# Interface replacements in a minibinder against an Exiguobacterium HTH gntR-type domain-containing protein

Target sequence: MLYKIDMKSAEPLYEQIVNQTKALVIRGILRPGDKVMSVRELATDLVINPNTVSKAYQELERLGLLEMHRGRGTFVSEDWIDQDSPRAPILEAIKKLAIDCHYANIELTEALTLFETEYKKVGENHADSTATE

Starting binder sequence: MSLPTFETLEEAIEFIRKTKGRYANVLLNITLEEAVEQVLENAEELGIEEDPKYRDEDIVVFREKGTNRYRLLMAVGDDVAILPVKIKGEEASQ

The two are predicted to dock like this:
Amino acid sequence: MLYKIDMKSAEPLYEQIVNQTKALVIRGILRPGDKVMSVRELATDLVINPNTVSKAYQELERLGLLEMHRGRGTFVSEDWIDQDSPRAPILEAIKKLAIDCHYANIELTEALTLFETEYKKVGENHADSTATE
Amino acid sequence: MSLPTFETLEEAIEFIRKTKGRYANVLLNITLEEAVEQVLENAEELGIEEDPKYRDEDIVVFREKGTNRYRLLMAVGDDVAILPVKIKGEEASQ
Repeated sequence: MLYKIDMKSAEPLYEQIVNQTKALVIRGILRPGDKVMSVRELATDLVINPNTVSKAYQELERLGLLEMHRGRGTFVSEDWIDQDSPRAPILEAIKKLAIDCHYANIELTEALTLFETEYKKVGENHADSTATE
Repeated sequence: MSLPTFETLEEAIEFIRKTKGRYANVLLNITLEEAVEQVLENAEELGIEEDPKYRDEDIVVFREKGTNRYRLLMAVGDDVAILPVKIKGEEASQ
């Protein structure tokens, strides 16, 4: 797990930690359910004031990215979605589709087949279009 | 949380030199000397101390008191790489 903290930046250290932790999750380096370092451990690893790390962790908890589990430590949320990601609205649509499939009694194997069919149709039309431009 | 683990501190030093800090946290725009001063300012609170056996022009080593865990600080250009490591052959005193 890699942080690159700019000691000369105008951006506060706690914001750098928040933003880089978000990036680690977006890049898949930190995965949902992963246990992260404690405040003290990370402060030791970055050699910064633990209060700075604590402030960053409080913000990450407020954003729903981190969850404190008493007696077990701090974990990456299973349900966090970066709202600024171009993938976020797609993931929400997939969640809704899964619910609608259950409501309509469409089994997983059928749903996967239907999606593959429609995905391939889009790819065929797109390839023809790009060839003329 | 599992730390990178080595048989000896010399192996850990060789690793950070060979990888040029690629697998370490980085403090950007700071000299090794400045980074060491920052560690010393926080040393008591963080429970770490300098290991006097291992000092070189581009590497300083700190030990977490009473443990076999270390922090390697290495100059890399205008920056400092910080690698936390565990030394397998050094059991923590309990």

All structures and binding outcomes described here were computed, and none rests on experimental measurement.

## The second helix and the strand contacts

The first variant changed binder glutamate 45 to alanine and arginine 71 to tyrosine, and was predicted to hurt binding severely. In the starting design, Glu45 had rested against target Pro50 and Arg71 had formed a salt bridge with target Asp45. The variant could not be placed reliably on the target, so the starting design remained the baseline.

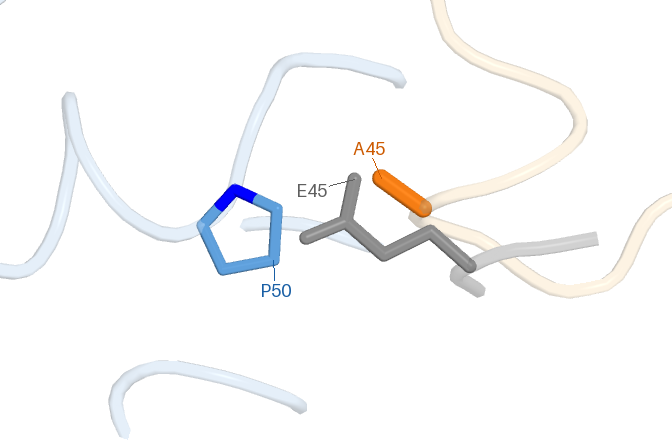
Binder glutamate 45 to alanine beside target Pro50, with the old side chain gray, the new one orange and the target blue. These views use one predicted model apiece and draw its polar contacts as dashes; the discussion ignores those that don't recur across predictions.

Changing binder valine 26 to isoleucine and arginine 71 to glutamine was predicted to enhance affinity. Ile26 kept the backbone hydrogen bonds to target Tyr3 and Ile5 and added packing against target Lys4. Gln71 gave up the salt bridge but met target Thr44, as did binder Glu64. The added packing may have outweighed the lost charge pair, and both replacements entered the baseline.

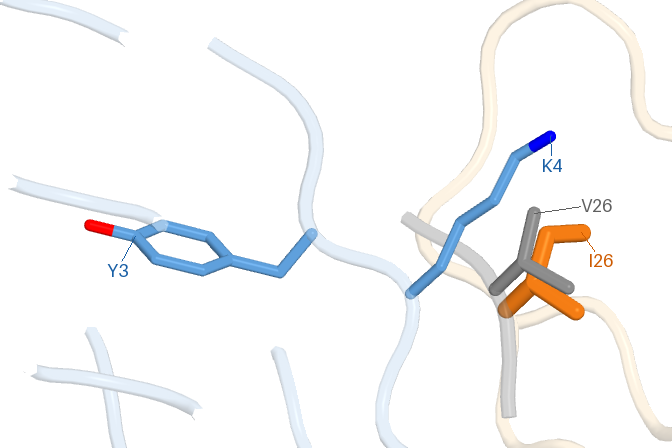
Binder valine 26 to isoleucine, with target Tyr3 and Lys4.

With binder isoleucine 26 returned to valine and glutamate 45 changed to isoleucine, the model showed a loss in affinity. Both positions kept their contacts, including a backbone hydrogen bond from position 45 to target Arg40. Binder Leu46 lost contact with target Thr44, but the contacts otherwise explained little.

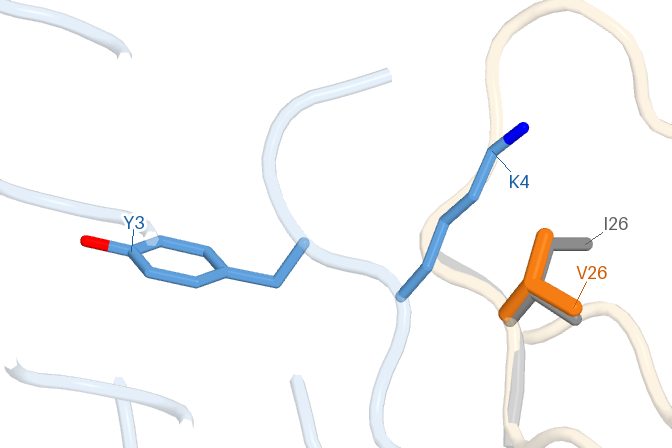
Binder isoleucine 26 to valine, with target Tyr3 and Lys4.

## The first strand and its surroundings

When binder alanine 24 was changed to valine and glutamate 34 to glutamine, predicted affinity decreased. Position 24, in a loop, only grazed target Leu2 with either side chain. Glu34, in the second helix, had lightly contacted target Lys8, whereas Gln34 had no consistent partner, so a weak electrostatic attraction may have been lost.

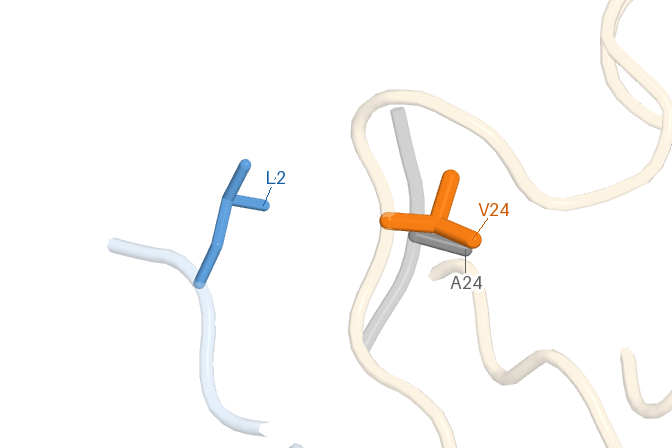
Binder alanine 24 to valine, with target Leu2.

After binder asparagine 25 was changed to proline and glutamine 38 to leucine, the modelled interface was less stable. Pro25 made backbone hydrogen bonds with target Leu2 and Tyr3, while binder Ile26 lost its own to target Tyr3 and Ile5, suggesting that the strand pairing had shifted. Leu38 also lacked the hydrogen bond that glutamine had donated to the backbone of target Val47.

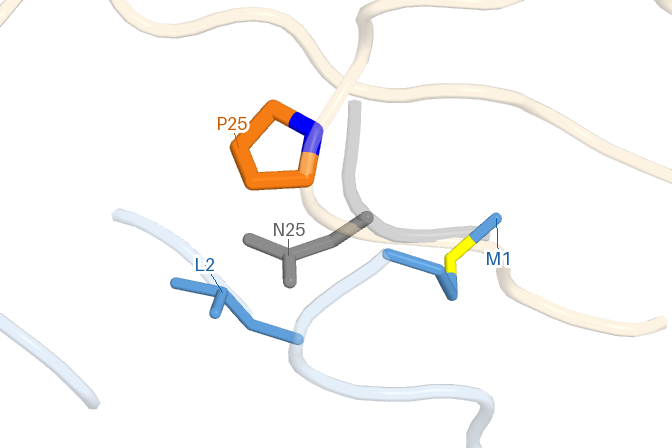
Binder asparagine 25 to proline near target Met1 and Leu2, with the old binder laid onto the new pose.

Changing binder alanine 24 to proline and asparagine 25 to aspartate was predicted to strongly disfavour the interaction. No dependable complex emerged. Asn25 had hydrogen-bonded to the backbone of target Tyr3 and lain against target Leu46. Aspartate lacks the amide donor and would bring a charge near that leucine, although the proline may also have contributed.

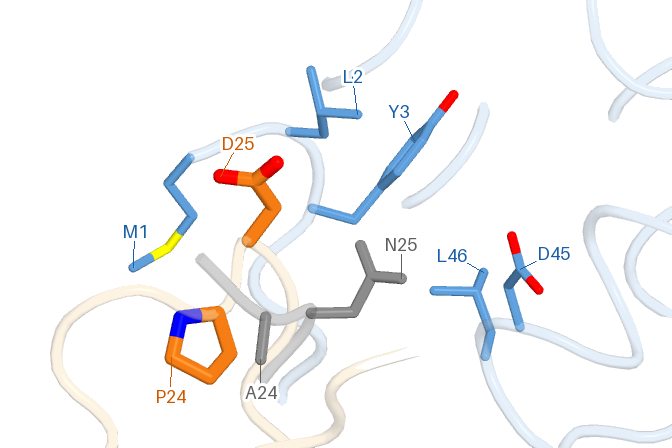
Binder alanine 24 to proline and asparagine 25 to aspartate, with target Leu2, Tyr3 and Leu46.

The change of binder valine 39 to phenylalanine and glutamate 45 to aspartate hurt predicted binding. Phe39 still contacted target Val47, but binder Leu46 no longer did, perhaps because the ring crowded it. The shorter Asp45 kept the backbone bond to target Arg40 without reaching target Pro50.

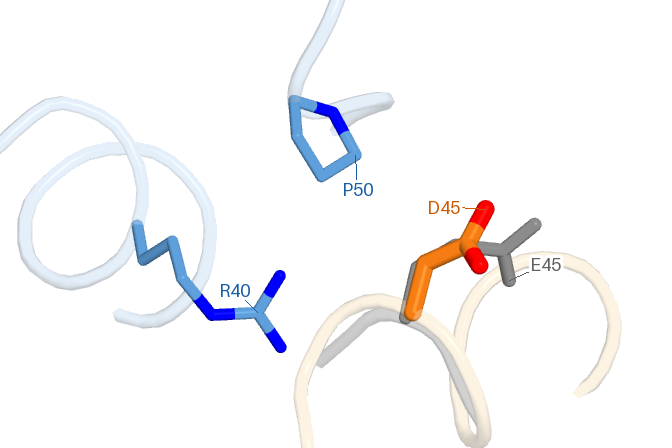
Binder glutamate 45 to aspartate, with target Arg40 and Pro50.

The variant changing binder isoleucine 26 to lysine and isoleucine 30 to glutamate was computed to be strongly affinity-lowering. Ile26 had paired with the target strand, and Ile30, in the following loop, had covered target Met7. Charges probably suited these packing positions poorly, but the model gave no trustworthy arrangement to inspect.

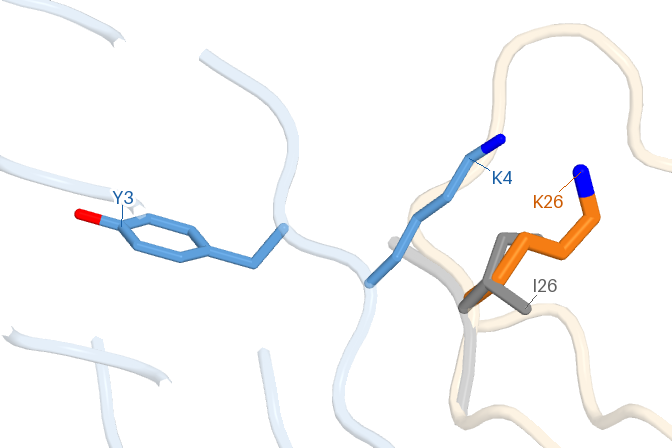
Binder isoleucine 26 to lysine near target Tyr3 and Lys4, with the variant laid onto the earlier design's pose.

Changing binder asparagine 25 to tryptophan and asparagine 42 to histidine gave a large loss in predicted affinity. Asn25 had sat against target Tyr3 and Leu46, and Asn42, in the second helix, against target Asn49. The larger rings may not have fitted, though the variant's binding mode was too uncertain to show this.

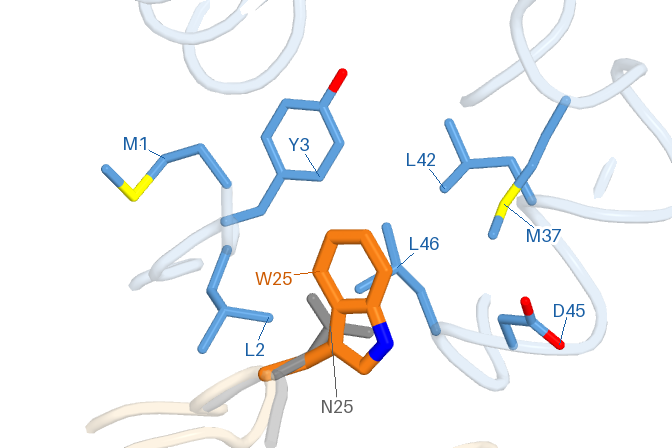
Binder asparagine 25 to tryptophan, with target Tyr3, Met37, Leu42 and Leu46.

With binder asparagine 25 changed to proline and leucine 28 to serine, computed affinity fell sharply. Pro25 stayed against target Leu46 but lacked the hydrogen bond to target Tyr3. Ser28 preserved the backbone pairing with target Ile5 and Met7, exchanged packing on target Ile5 and Asp6 for Lys4, and added a hydrogen bond to the Ile5 backbone. The effects of the two replacements could not be separated.

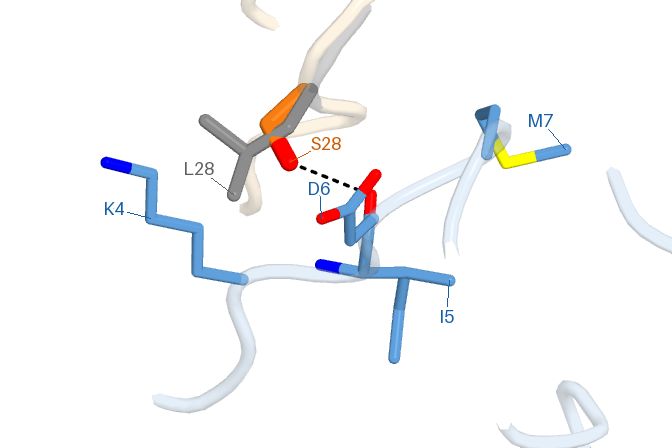
Binder leucine 28 to serine, with target Lys4, Ile5, Asp6 and Met7.

## The surface around target Met7

After binder leucine 27 was changed to isoleucine and glutamate 34 to tryptophan, the interface was predicted to be much less stable. Ile27 reached target Ile5 and Leu46 in addition to Met7, which Trp34 also contacted. However, binder Gln38 lost its hydrogen bond to target Val47, and binder Glu45 and Leu46 left target Pro50 and Val47, respectively. The local gains appeared to come at the expense of the second helix.

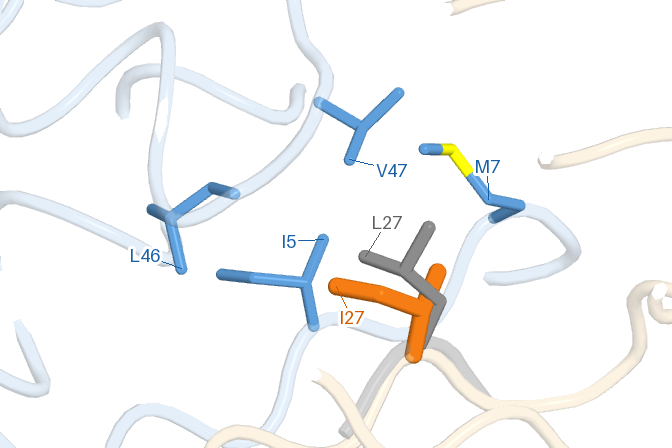
Binder leucine 27 to isoleucine, with target Ile5, Met7, Leu46 and Val47.

Changing binder leucine 28 to serine and glutamine 38 to methionine was predicted to favour the interaction. Ser28 again added a hydrogen bond to the backbone of target Ile5, and binder Leu27 gained packing on that residue. Met38 traded the bond to target Val47 for contact with target Met7 and Ile48, plausibly because its flexible, nonpolar chain could span them. Neither replacement was tested alone, and both joined the baseline.

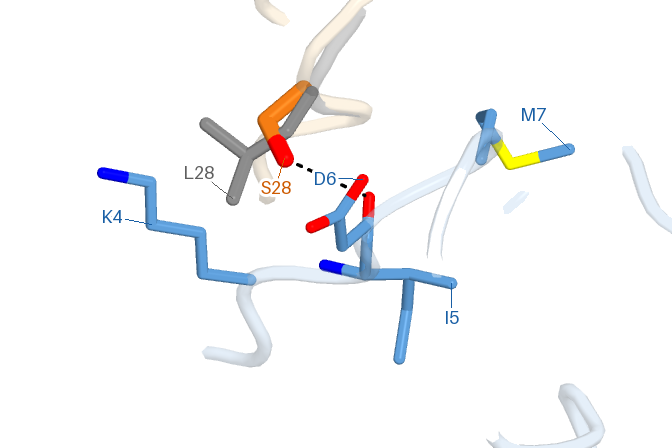
Binder leucine 28 to serine, with target Lys4, Ile5, Asp6 and Met7.

The change of binder methionine 38 to leucine and leucine 46 to methionine greatly hurt predicted binding. The shorter, branched Leu38 lost target Ile48 and only brushed target Met7 and Val47. Met46 kept target Val47 but moved from target Ala43 and Pro50 to Thr44 and Ile48. Either shift could have loosened the fit of the helix.

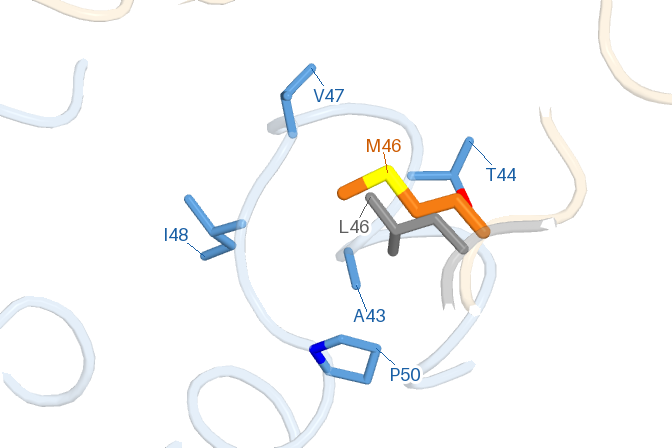
Binder leucine 46 to methionine, with target Ala43, Thr44, Val47, Ile48 and Pro50.

## The target segment from Thr44 to Ile48

The variant changing binder methionine 38 to isoleucine and glutamine 71 to lysine was predicted to lower affinity markedly. Lys71 stayed against target Thr44 and formed a salt bridge with target Asp45, where Gln71 made a hydrogen bond in this baseline. Ile38 made only glancing contact with target Met7 and Val47, and the charge pair apparently did not compensate for the lost packing.

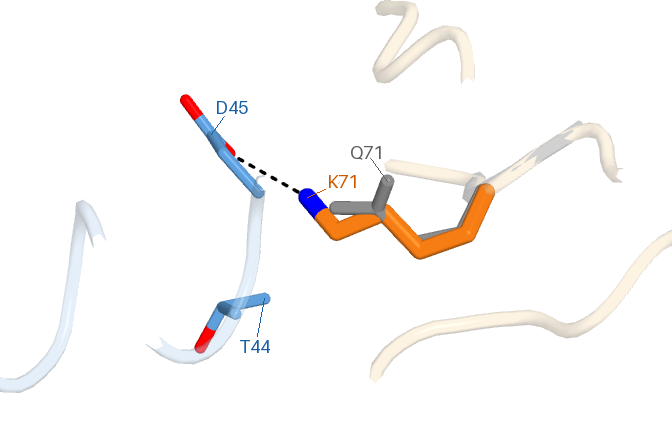
Binder glutamine 71 to lysine, with target Thr44 and Asp45.

Changing binder isoleucine 26 to arginine and leucine 27 to alanine produced a large loss in computed affinity. Arg26 retained the strand contacts, but the small Ala27 no longer reached target Ile5. Binder Gln71 lost target Thr44 and Asp45, and binder Ile82 lost target Leu46. Together with a new backbone bond from binder Leu46 to target Arg40, this suggested a wider repositioning.

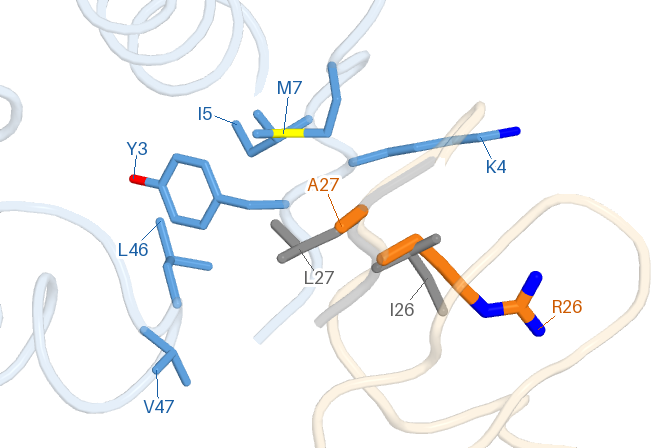
Binder isoleucine 26 to arginine and leucine 27 to alanine, with target Tyr3, Lys4, Ile5 and Met7.

When binder asparagine 25 was changed to valine and glutamate 64 to histidine, predicted affinity dropped steeply. Val25 still met target Leu46, but its side chain could not hydrogen-bond to target Tyr3. His64 removed a negative charge near target Asp45 yet scarcely reached target Thr44. Binder Gln71 exchanged packing on that threonine for a bond to its backbone. Binder Ser28 lost its extra bond to target Ile5, and binder Arg69 its salt bridge to target Asp45, so the polar losses may have exceeded any relief of repulsion.

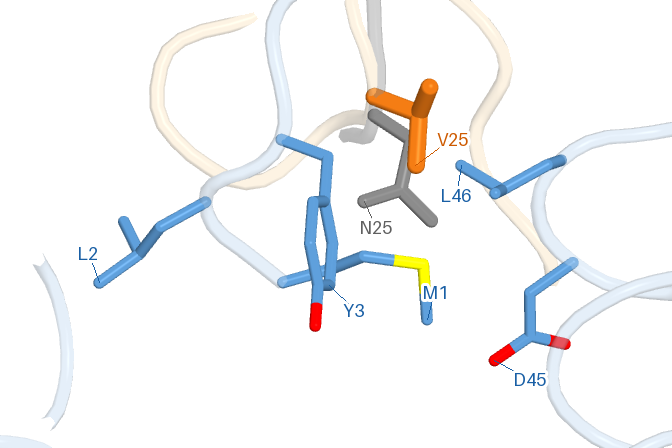
Binder asparagine 25 to valine, with target Tyr3, Asp45 and Leu46.

After binder leucine 27 was changed to methionine and methionine 38 to leucine, the modelled interface was far less stable. Met27 kept target Met7 but exchanged target Ile5 for Val47, while Leu38 again fell short of target Ile48. Binder Gln71 lost its bond to target Asp45, and binder Ile82 left target Leu46. A methionine on the strand thus seemed no substitute for one on the helix.

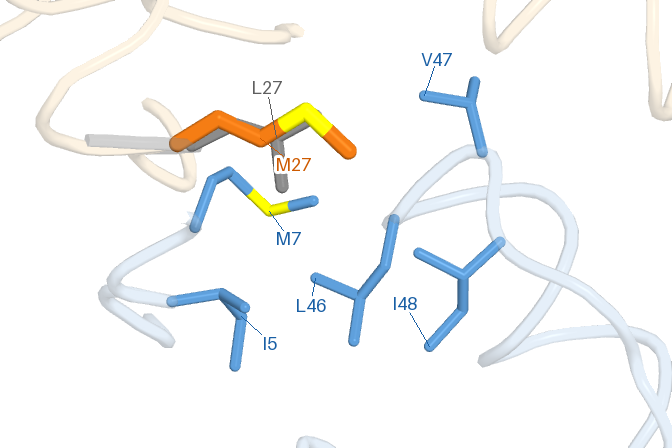
Binder leucine 27 to methionine, with target Ile5, Met7, Leu46, Val47 and Ile48.

## The whole interface

The best design combined valine 26 to isoleucine, leucine 28 to serine, glutamine 38 to methionine and arginine 71 to glutamine. Its interface was modelled with confidence, and its predicted binding was far better than that of the starting design.

Final binder sequence: MSLPTFETLEEAIEFIRKTKGRYANILSNITLEEAVEMVLENAEELGIEEDPKYRDEDIVVFREKGTNRYQLLMAVGDDVAILPVKIKGEEASQ

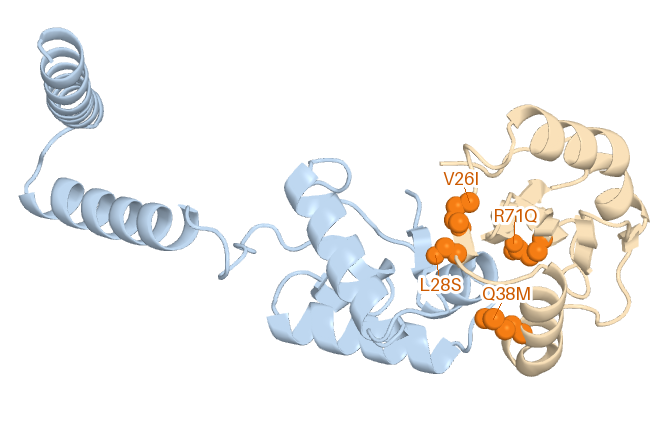
The final complex, with the target pale blue, the binder pale orange and the side chains that differ from the start as orange spheres.

The predictions favoured a binder strand whose backbone paired with target Tyr3, Ile5 and Met7. Its preferred side chains were a small hydrogen-bonding amide at position 25, aliphatic groups at 26 and 27 and, alongside Met38, serine at 28, with the nonpolar Ile30 following in the loop. On the second helix, they favoured a long, flexible methionine at 38 spanning target Met7 and Ile48, with binder Val39 and Leu46 against target Val47 and binder Glu45 reaching target Pro50. Neutral glutamine at binder position 71 sufficed beside target Thr44 and Asp45.

The predictions argued against replacing binder Asn25 or Glu45, placing charges at 26 or 30, using branched side chains at 38, or adding bulky rings at 34, 39 or 42. Because every variant carried two replacements, each of these preferences remained an inference from paired changes.